Student: The target is a carrier domain-containing protein: MSEQPTRHQLSDWLREFIGVHLDVPAEEVALDLPLGSLGVDSATTLVLAADLTALLRREIRPAEIFEHPSIEKLAAHLTSPVTQEAAA

The starting nanobody is: QVQLQESGGGLVQAGGSLRLSCAASGSIFGIYMMTWYRQAPGKQREWVATMFSSGKKLYASSVEGRFTLSRDNAKNTVYLQMNSLKPEDTAVYYCNLGRKYTSYWGQGTQVTVSS

Predicted complex (target, then binder):
Amino acid sequence: MSEQPTRHQLSDWLREFIGVHLDVPAEEVALDLPLGSLGVDSATTLVLAADLTALLRREIRPAEIFEHPSIEKLAAHLTSPVTQEAAA
Amino acid sequence: QVQLQESGGGLVQAGGSLRLSCAASGSIFGIYMMTWYRQAPGKQREWVATMFSSGKKLYASSVEGRFTLSRDNAKNTVYLQMNSLKPEDTAVYYCNLGRKYTSYWGQGTQVTVSS
């Protein structure tokens, strides 16, 4: 079985990613607010999709991110058994 | 443009140690994420560890406690210290350095752990 980040690790990963791209400390990035409300724009979303694709070994498209628009929702979606089975 | 070269791989007996290096051809200023991946023959590439510019480090459960990330900004180099190596650690190891709008991949270094 291939190693994948846990839900908690992916939430941490997302907070660090967003913190860097918005130039704020990761601990100040809200987990429950929509990414657009945090200031994440379309260019940043494209980079996020590409970095998640590398991390999770499956294509992550921006639409998938928009469908799960907060860190906690996105982390839960990306680590769900159905989603991880598709990545394998 | 930044080019990456992994080094430090080789053949080692189980229980041994290796230190992988990922040397960048230019400044790693602005690199916010440094990730190691590995791929064994016939298997999918898997995530090993990530270090962020904040100092936060994340490790796959199979390597936690045995592998340690570090960086040396003056040498533009990222390191993976691998201790207590096991045969299942045998793989080609790749580094990936993420900058805000792009990332850089190395070509890989082979690690072989004999039983």

How does it sit?

Tutor: Every structure and binding effect here is computed rather than measured. Numbering runs sequentially along each chain.

The binder lies against a largely helical surface. Its Y32, M33, F52 and L58 cover a patch formed by target W13, F17, V20 and H21, while its S54 hydrogen-bonds to target E16. In CDR3, K100 and Y101 meet target H21 and V47. The framework contributes too, with Y37 and W47 resting against target L55.

Student: Tell me if F52Y with Y101F compromises binding.

Tutor: Yes, predicted binding is compromised. Binder F52 normally lies against target W13 and E16, and Y101 against target V47. One ring gains a hydroxyl and the other loses one, but the variant has no reliable placement, and neither mutation can be singled out.

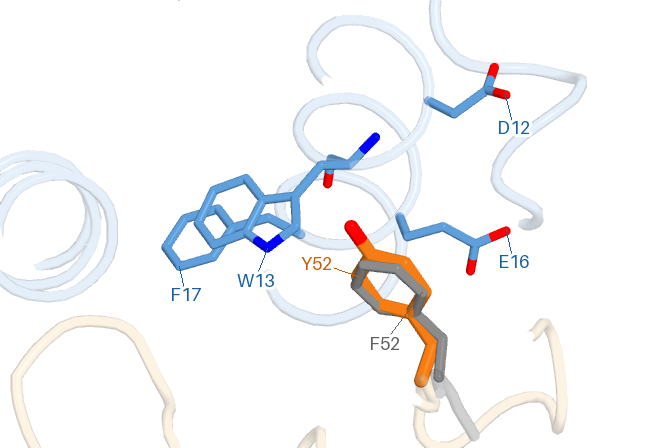
F52Y overlaid on the earlier pose near target W13 and E16, with the old side chain gray, the new orange and target residues blue. Only one of the repeated predictions is pictured each time, with dashes for its possible hydrogen bonds; the text counts only contacts that most of the models share.

Student: Do M33K, S54N and K100W make this binder stickier?

Tutor: No, it is predicted to be far less sticky, with no dependable pose. The original residues touch target W13, D51, E16 and H21. Burying a lysine beside W13 could be costly, though any of the three may be responsible.

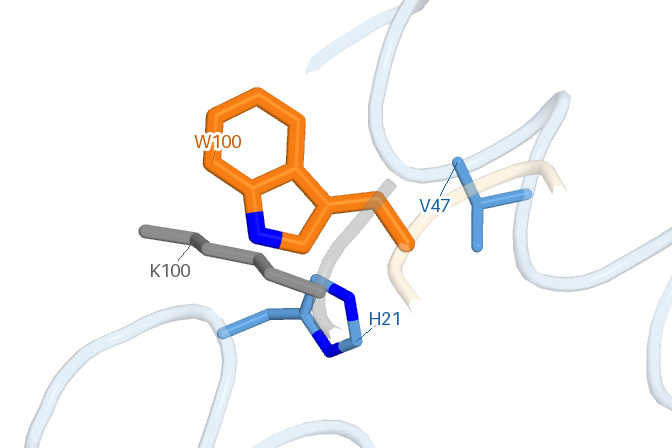
K100W overlaid on the earlier pose, near target H21 and V47.

Student: True or false: Y59W changes binding very little.

Tutor: False; predicted binding improves, and this becomes the baseline, the design that further mutations build on. Either residue hydrogen-bonds to target Q9 through its backbone, and binder M33 loses contact with target D51. These contacts don't explain the gain.

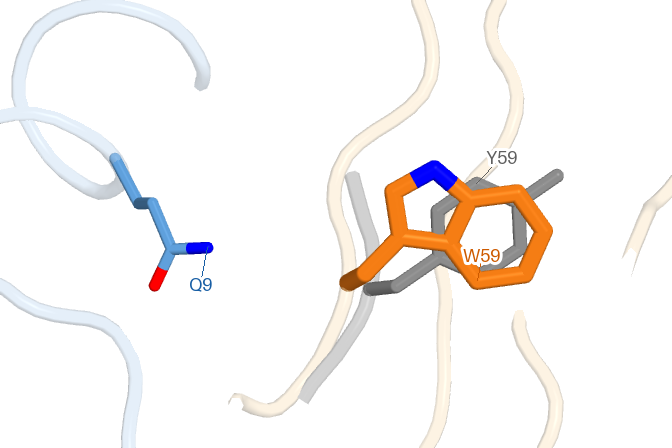
Y59W beside target Q9.

Student: Is the S54V, Y101R variant worth synthesizing for tighter binding?

Tutor: No, it is expected to bind worse. The binder sits differently: position 54 trades its hydrogen bond with target E16 for contact with V24 and P25, and position 101 moves from target V47 to L31. Valine lacks serine's hydroxyl, which may release an anchor.

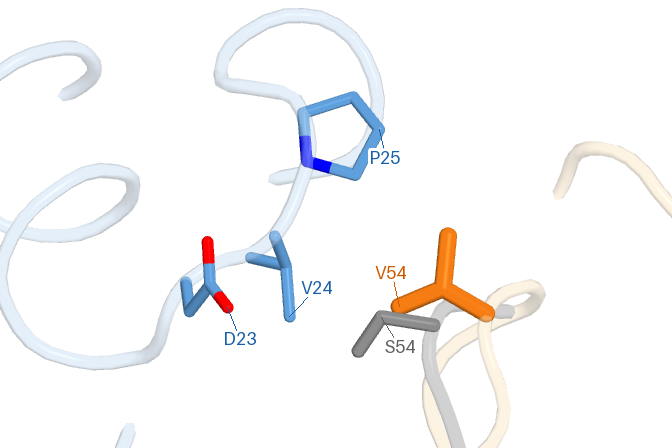
S54V near target D23, V24 and P25, with the old binder overlaid on the new pose.

Student: Could F52V with S54K give a tighter hold?

Tutor: No, a far looser predicted hold, with no convincing placement. Valine probably cannot cover target W13 as phenylalanine does, and lysine may be too long to replace serine beside target E16, despite its complementary charge.

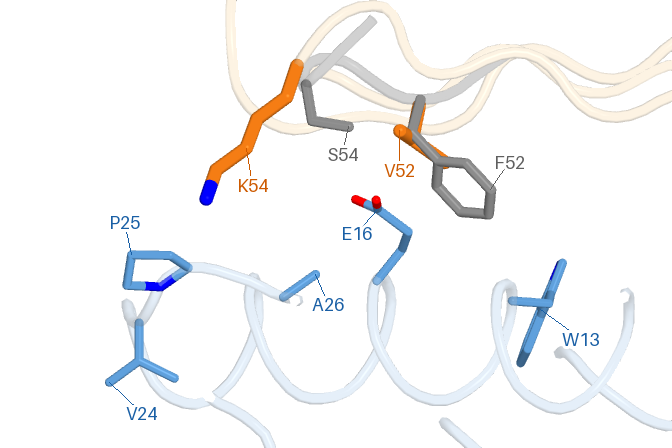
F52V and S54K overlaid on the earlier pose, near target W13, E16 and V24.

Student: Can you tell me whether Y32L with R99A improves or worsens binding?

Tutor: It greatly improves predicted binding, and both mutations join the baseline. Binder L32 keeps tyrosine's contacts with target V20 and H21, but gives up F17 and a hydrogen bond to D51. Binder M33 and F52 now reach F17, and F52 also reaches V20. A99 grazes target H21, where arginine had no stable contact. The smaller pair may let the hydrophobic surfaces settle together.

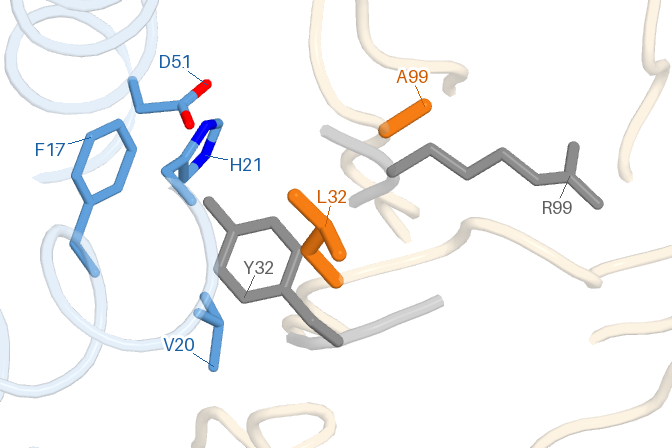
Y32L and R99A near target F17, V20, H21 and D51.

Student: Tell me if M34T, W59Y and S103T compromise binding.

Tutor: Yes, severely, in the prediction. Position 59 keeps its backbone bond to target Q9, T103 newly brushes target D51, and position 34 makes no lasting contact either way. The contacts don't explain the loss, though residue 34 usually points into a nanobody's core and may support CDR1.

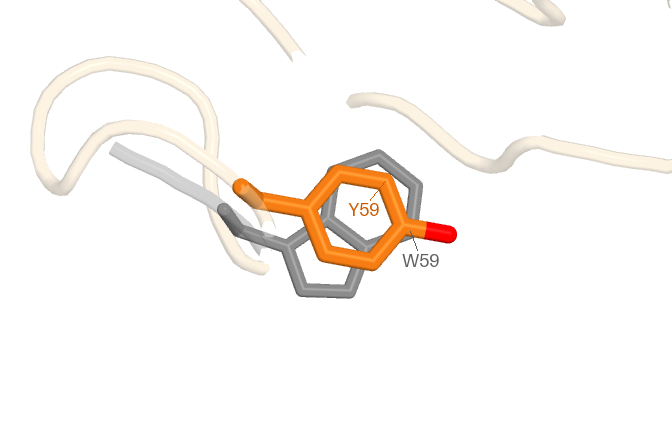
W59Y, with no target residue close enough to draw.

Student: Do S53V, Y101V and T102G make it stickier?

Tutor: Yes, it is predicted to be stickier, and all three enter the baseline. V53 rests against target V20, which serine only grazed, plausibly extending the hydrophobic contact. Position 101 leaves target A43, its partner in the previous baseline, and both V101 and G102 skim target V47. The credit belongs to the set.

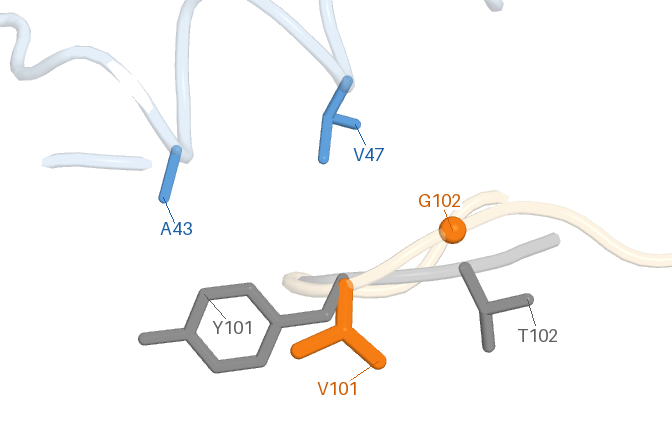
Y101V and T102G near target A43 and V47.

Student: Is T50I worth synthesizing?

Tutor: No, it is expected to bind far worse, and its placement is uncertain. Binder T50 sits against target W13. Isoleucine is greasier but also bulkier, so it may crowd that ring.

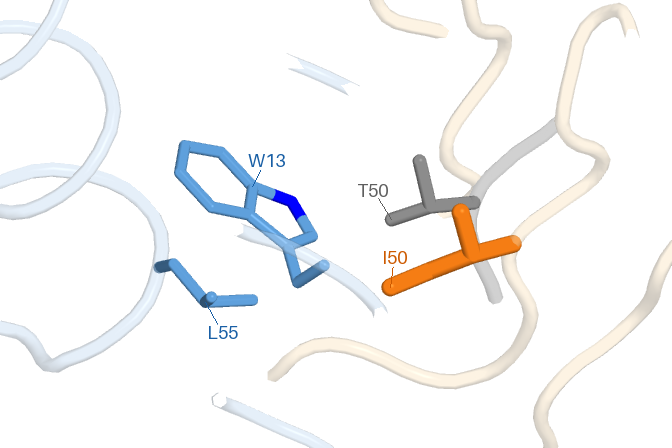
T50I near target W13 and L55.

Student: Could S54A tighten the hold?

Tutor: No, the modelled hold is far looser, without a trustworthy pose. Alanine removes only the hydroxyl that bonds to target E16, so this round strongly suggests that the hydrogen bond matters.

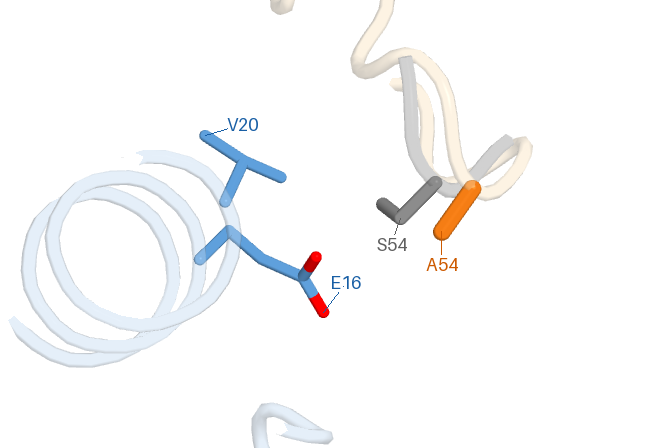
S54A near target E16 and V20.

Student: Does A99E improve or worsen binding?

Tutor: It sharply worsens predicted binding, leaving the pose unresolved. Binder A99 lightly touches target H21 and V47. Glutamate adds length and charge, perhaps where it would be poorly solvated.

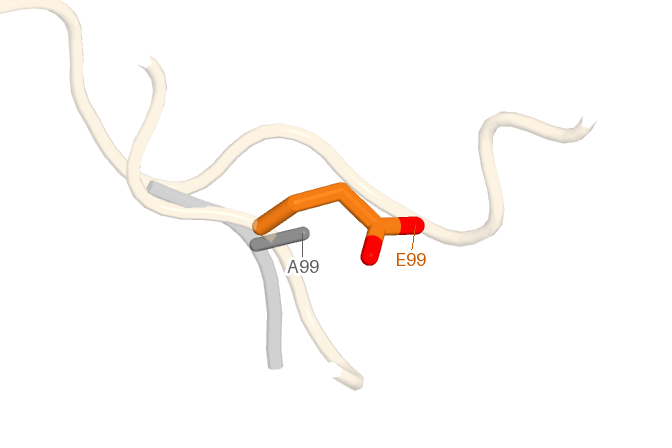
A99E overlaid on the earlier pose, with no target residue close enough to draw.

Student: Tell me if S54Y, V101K, G102E and S103D compromise binding.

Tutor: Yes, predicted binding falls steeply, and no clear pose emerges. The serine that bonds to target E16 is gone, and three charges replace light contacts with target V47 and D51. Binder D103 might repel D51, but losing serine could suffice.

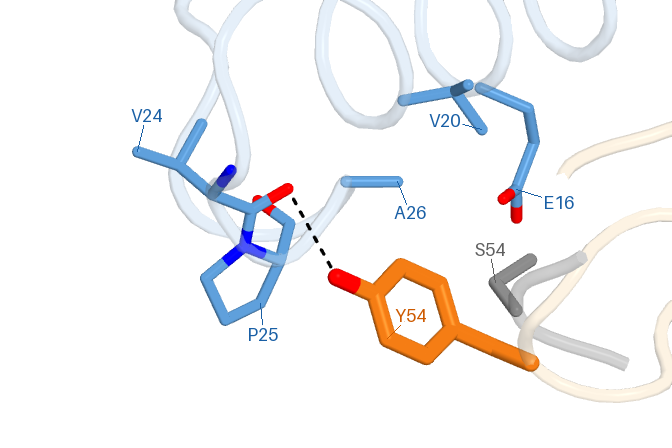
S54Y near target E16, V20 and V24.

Student: Does W59V make it stickier?

Tutor: No, far less sticky by prediction, with no settled placement. Binder W59 bonds to target Q9 through its backbone, which valine could also offer. Perhaps an aromatic side chain helps hold that backbone in position.

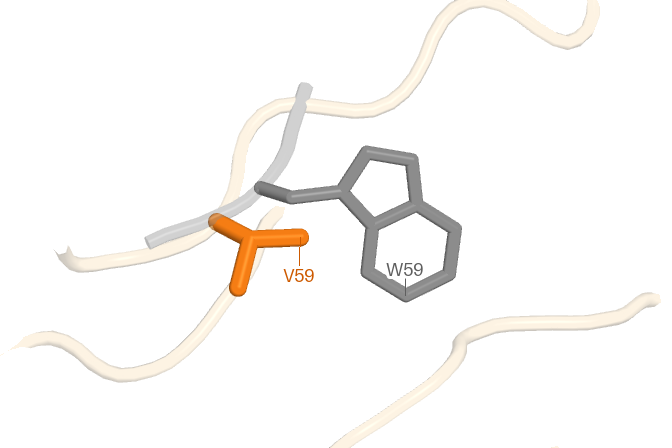
W59V, with no target residue in drawing range.

Student: True or false: F52Y, V53P and G102P change binding very little.

Tutor: False; computed binding deteriorates greatly, and the pose is uncertain. In the baseline, F52 touches target W13, E16, F17 and V20, V53 meets V20, and G102 skims V47. A buried hydroxyl or proline's rigid backbone could each disturb that fit.

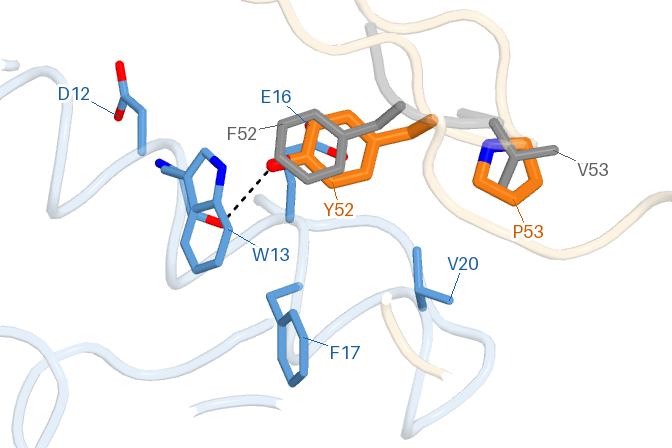
F52Y and V53P near target W13, E16, F17 and V20.

Student: Is a variant with L32F, T50L, S54I and W59R worth making?

Tutor: No, it is predicted to bind far worse and cannot be placed reliably. It adds bulk beside target V20, H21 and W13, removes the hydroxyl that bonds to E16, and drops the ring at binder position 59. Several harms may combine.

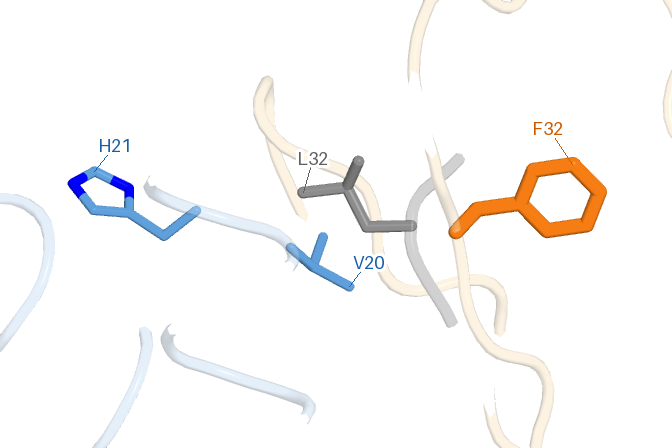
L32F near target V20 and H21.

Student: Could F29A, G30N, W59Y and S103T give a tighter hold?

Tutor: Yes, a tighter predicted hold, and all four are kept. Positions 29 and 30 have no persistent target contact before or after, 59 still bonds to target Q9, and 103 still brushes target D51. Binder T50 loses contact with target W13, and S61 loses one hydrogen bond to target E3. None of this explains the gain, though CDR1's shape may change. W59Y and S103T also appeared in the losing round with M34T, which casts suspicion on M34T, although the baselines differ.

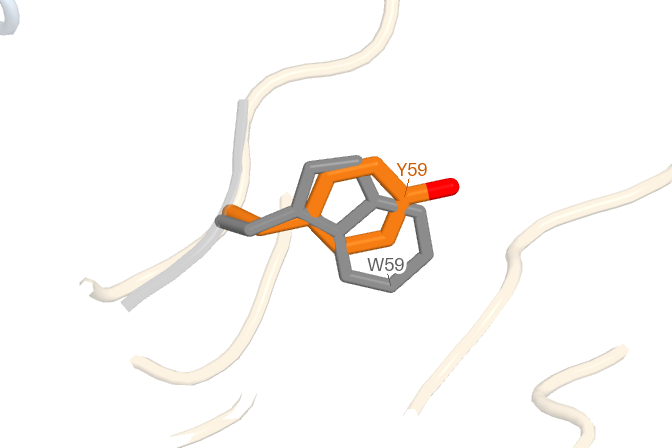
W59Y, with no target residue near enough to show.

Student: Which design is best overall?

Tutor: That last one, with a confidently modelled interface and far better predicted binding than the start. It carries F29A, G30N, Y32L, S53V, R99A, Y101V, T102G and S103T, with position 59 back to tyrosine: QVQLQESGGGLVQAGGSLRLSCAASGSIANILMMTWYRQAPGKQREWVATMFVSGKKLYASSVEGRFTLSRDNAKNTVYLQMNSLKPEDTAVYYCNLGAKVGTYWGQGTQVTVSS

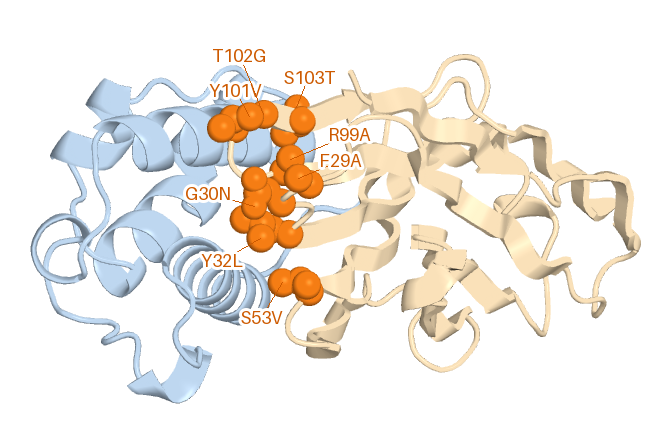
The final complex, target pale blue and binder pale orange, with side chains that differ from the start as orange spheres.

Student: So what does this target want from a binder?

Tutor: The predictions favor closely fitted hydrophobic cover over target W13, F17, V20 and H21, supplied by binder L32, M33, F52, V53 and L58. Beside that patch, they favor serine at 54 for its bond to target E16; every variant replacing it fares worse. Framework Y37 and W47 cover target L55 and R45 bonds to target A54 and R57, though no round tests them.

They also favor an aromatic residue at binder position 59, threonine at 50 and a small, uncharged residue at 99. Avoid extra bulk at 50, a charge at 99 and, less certainly because it is never changed alone, replacing F52.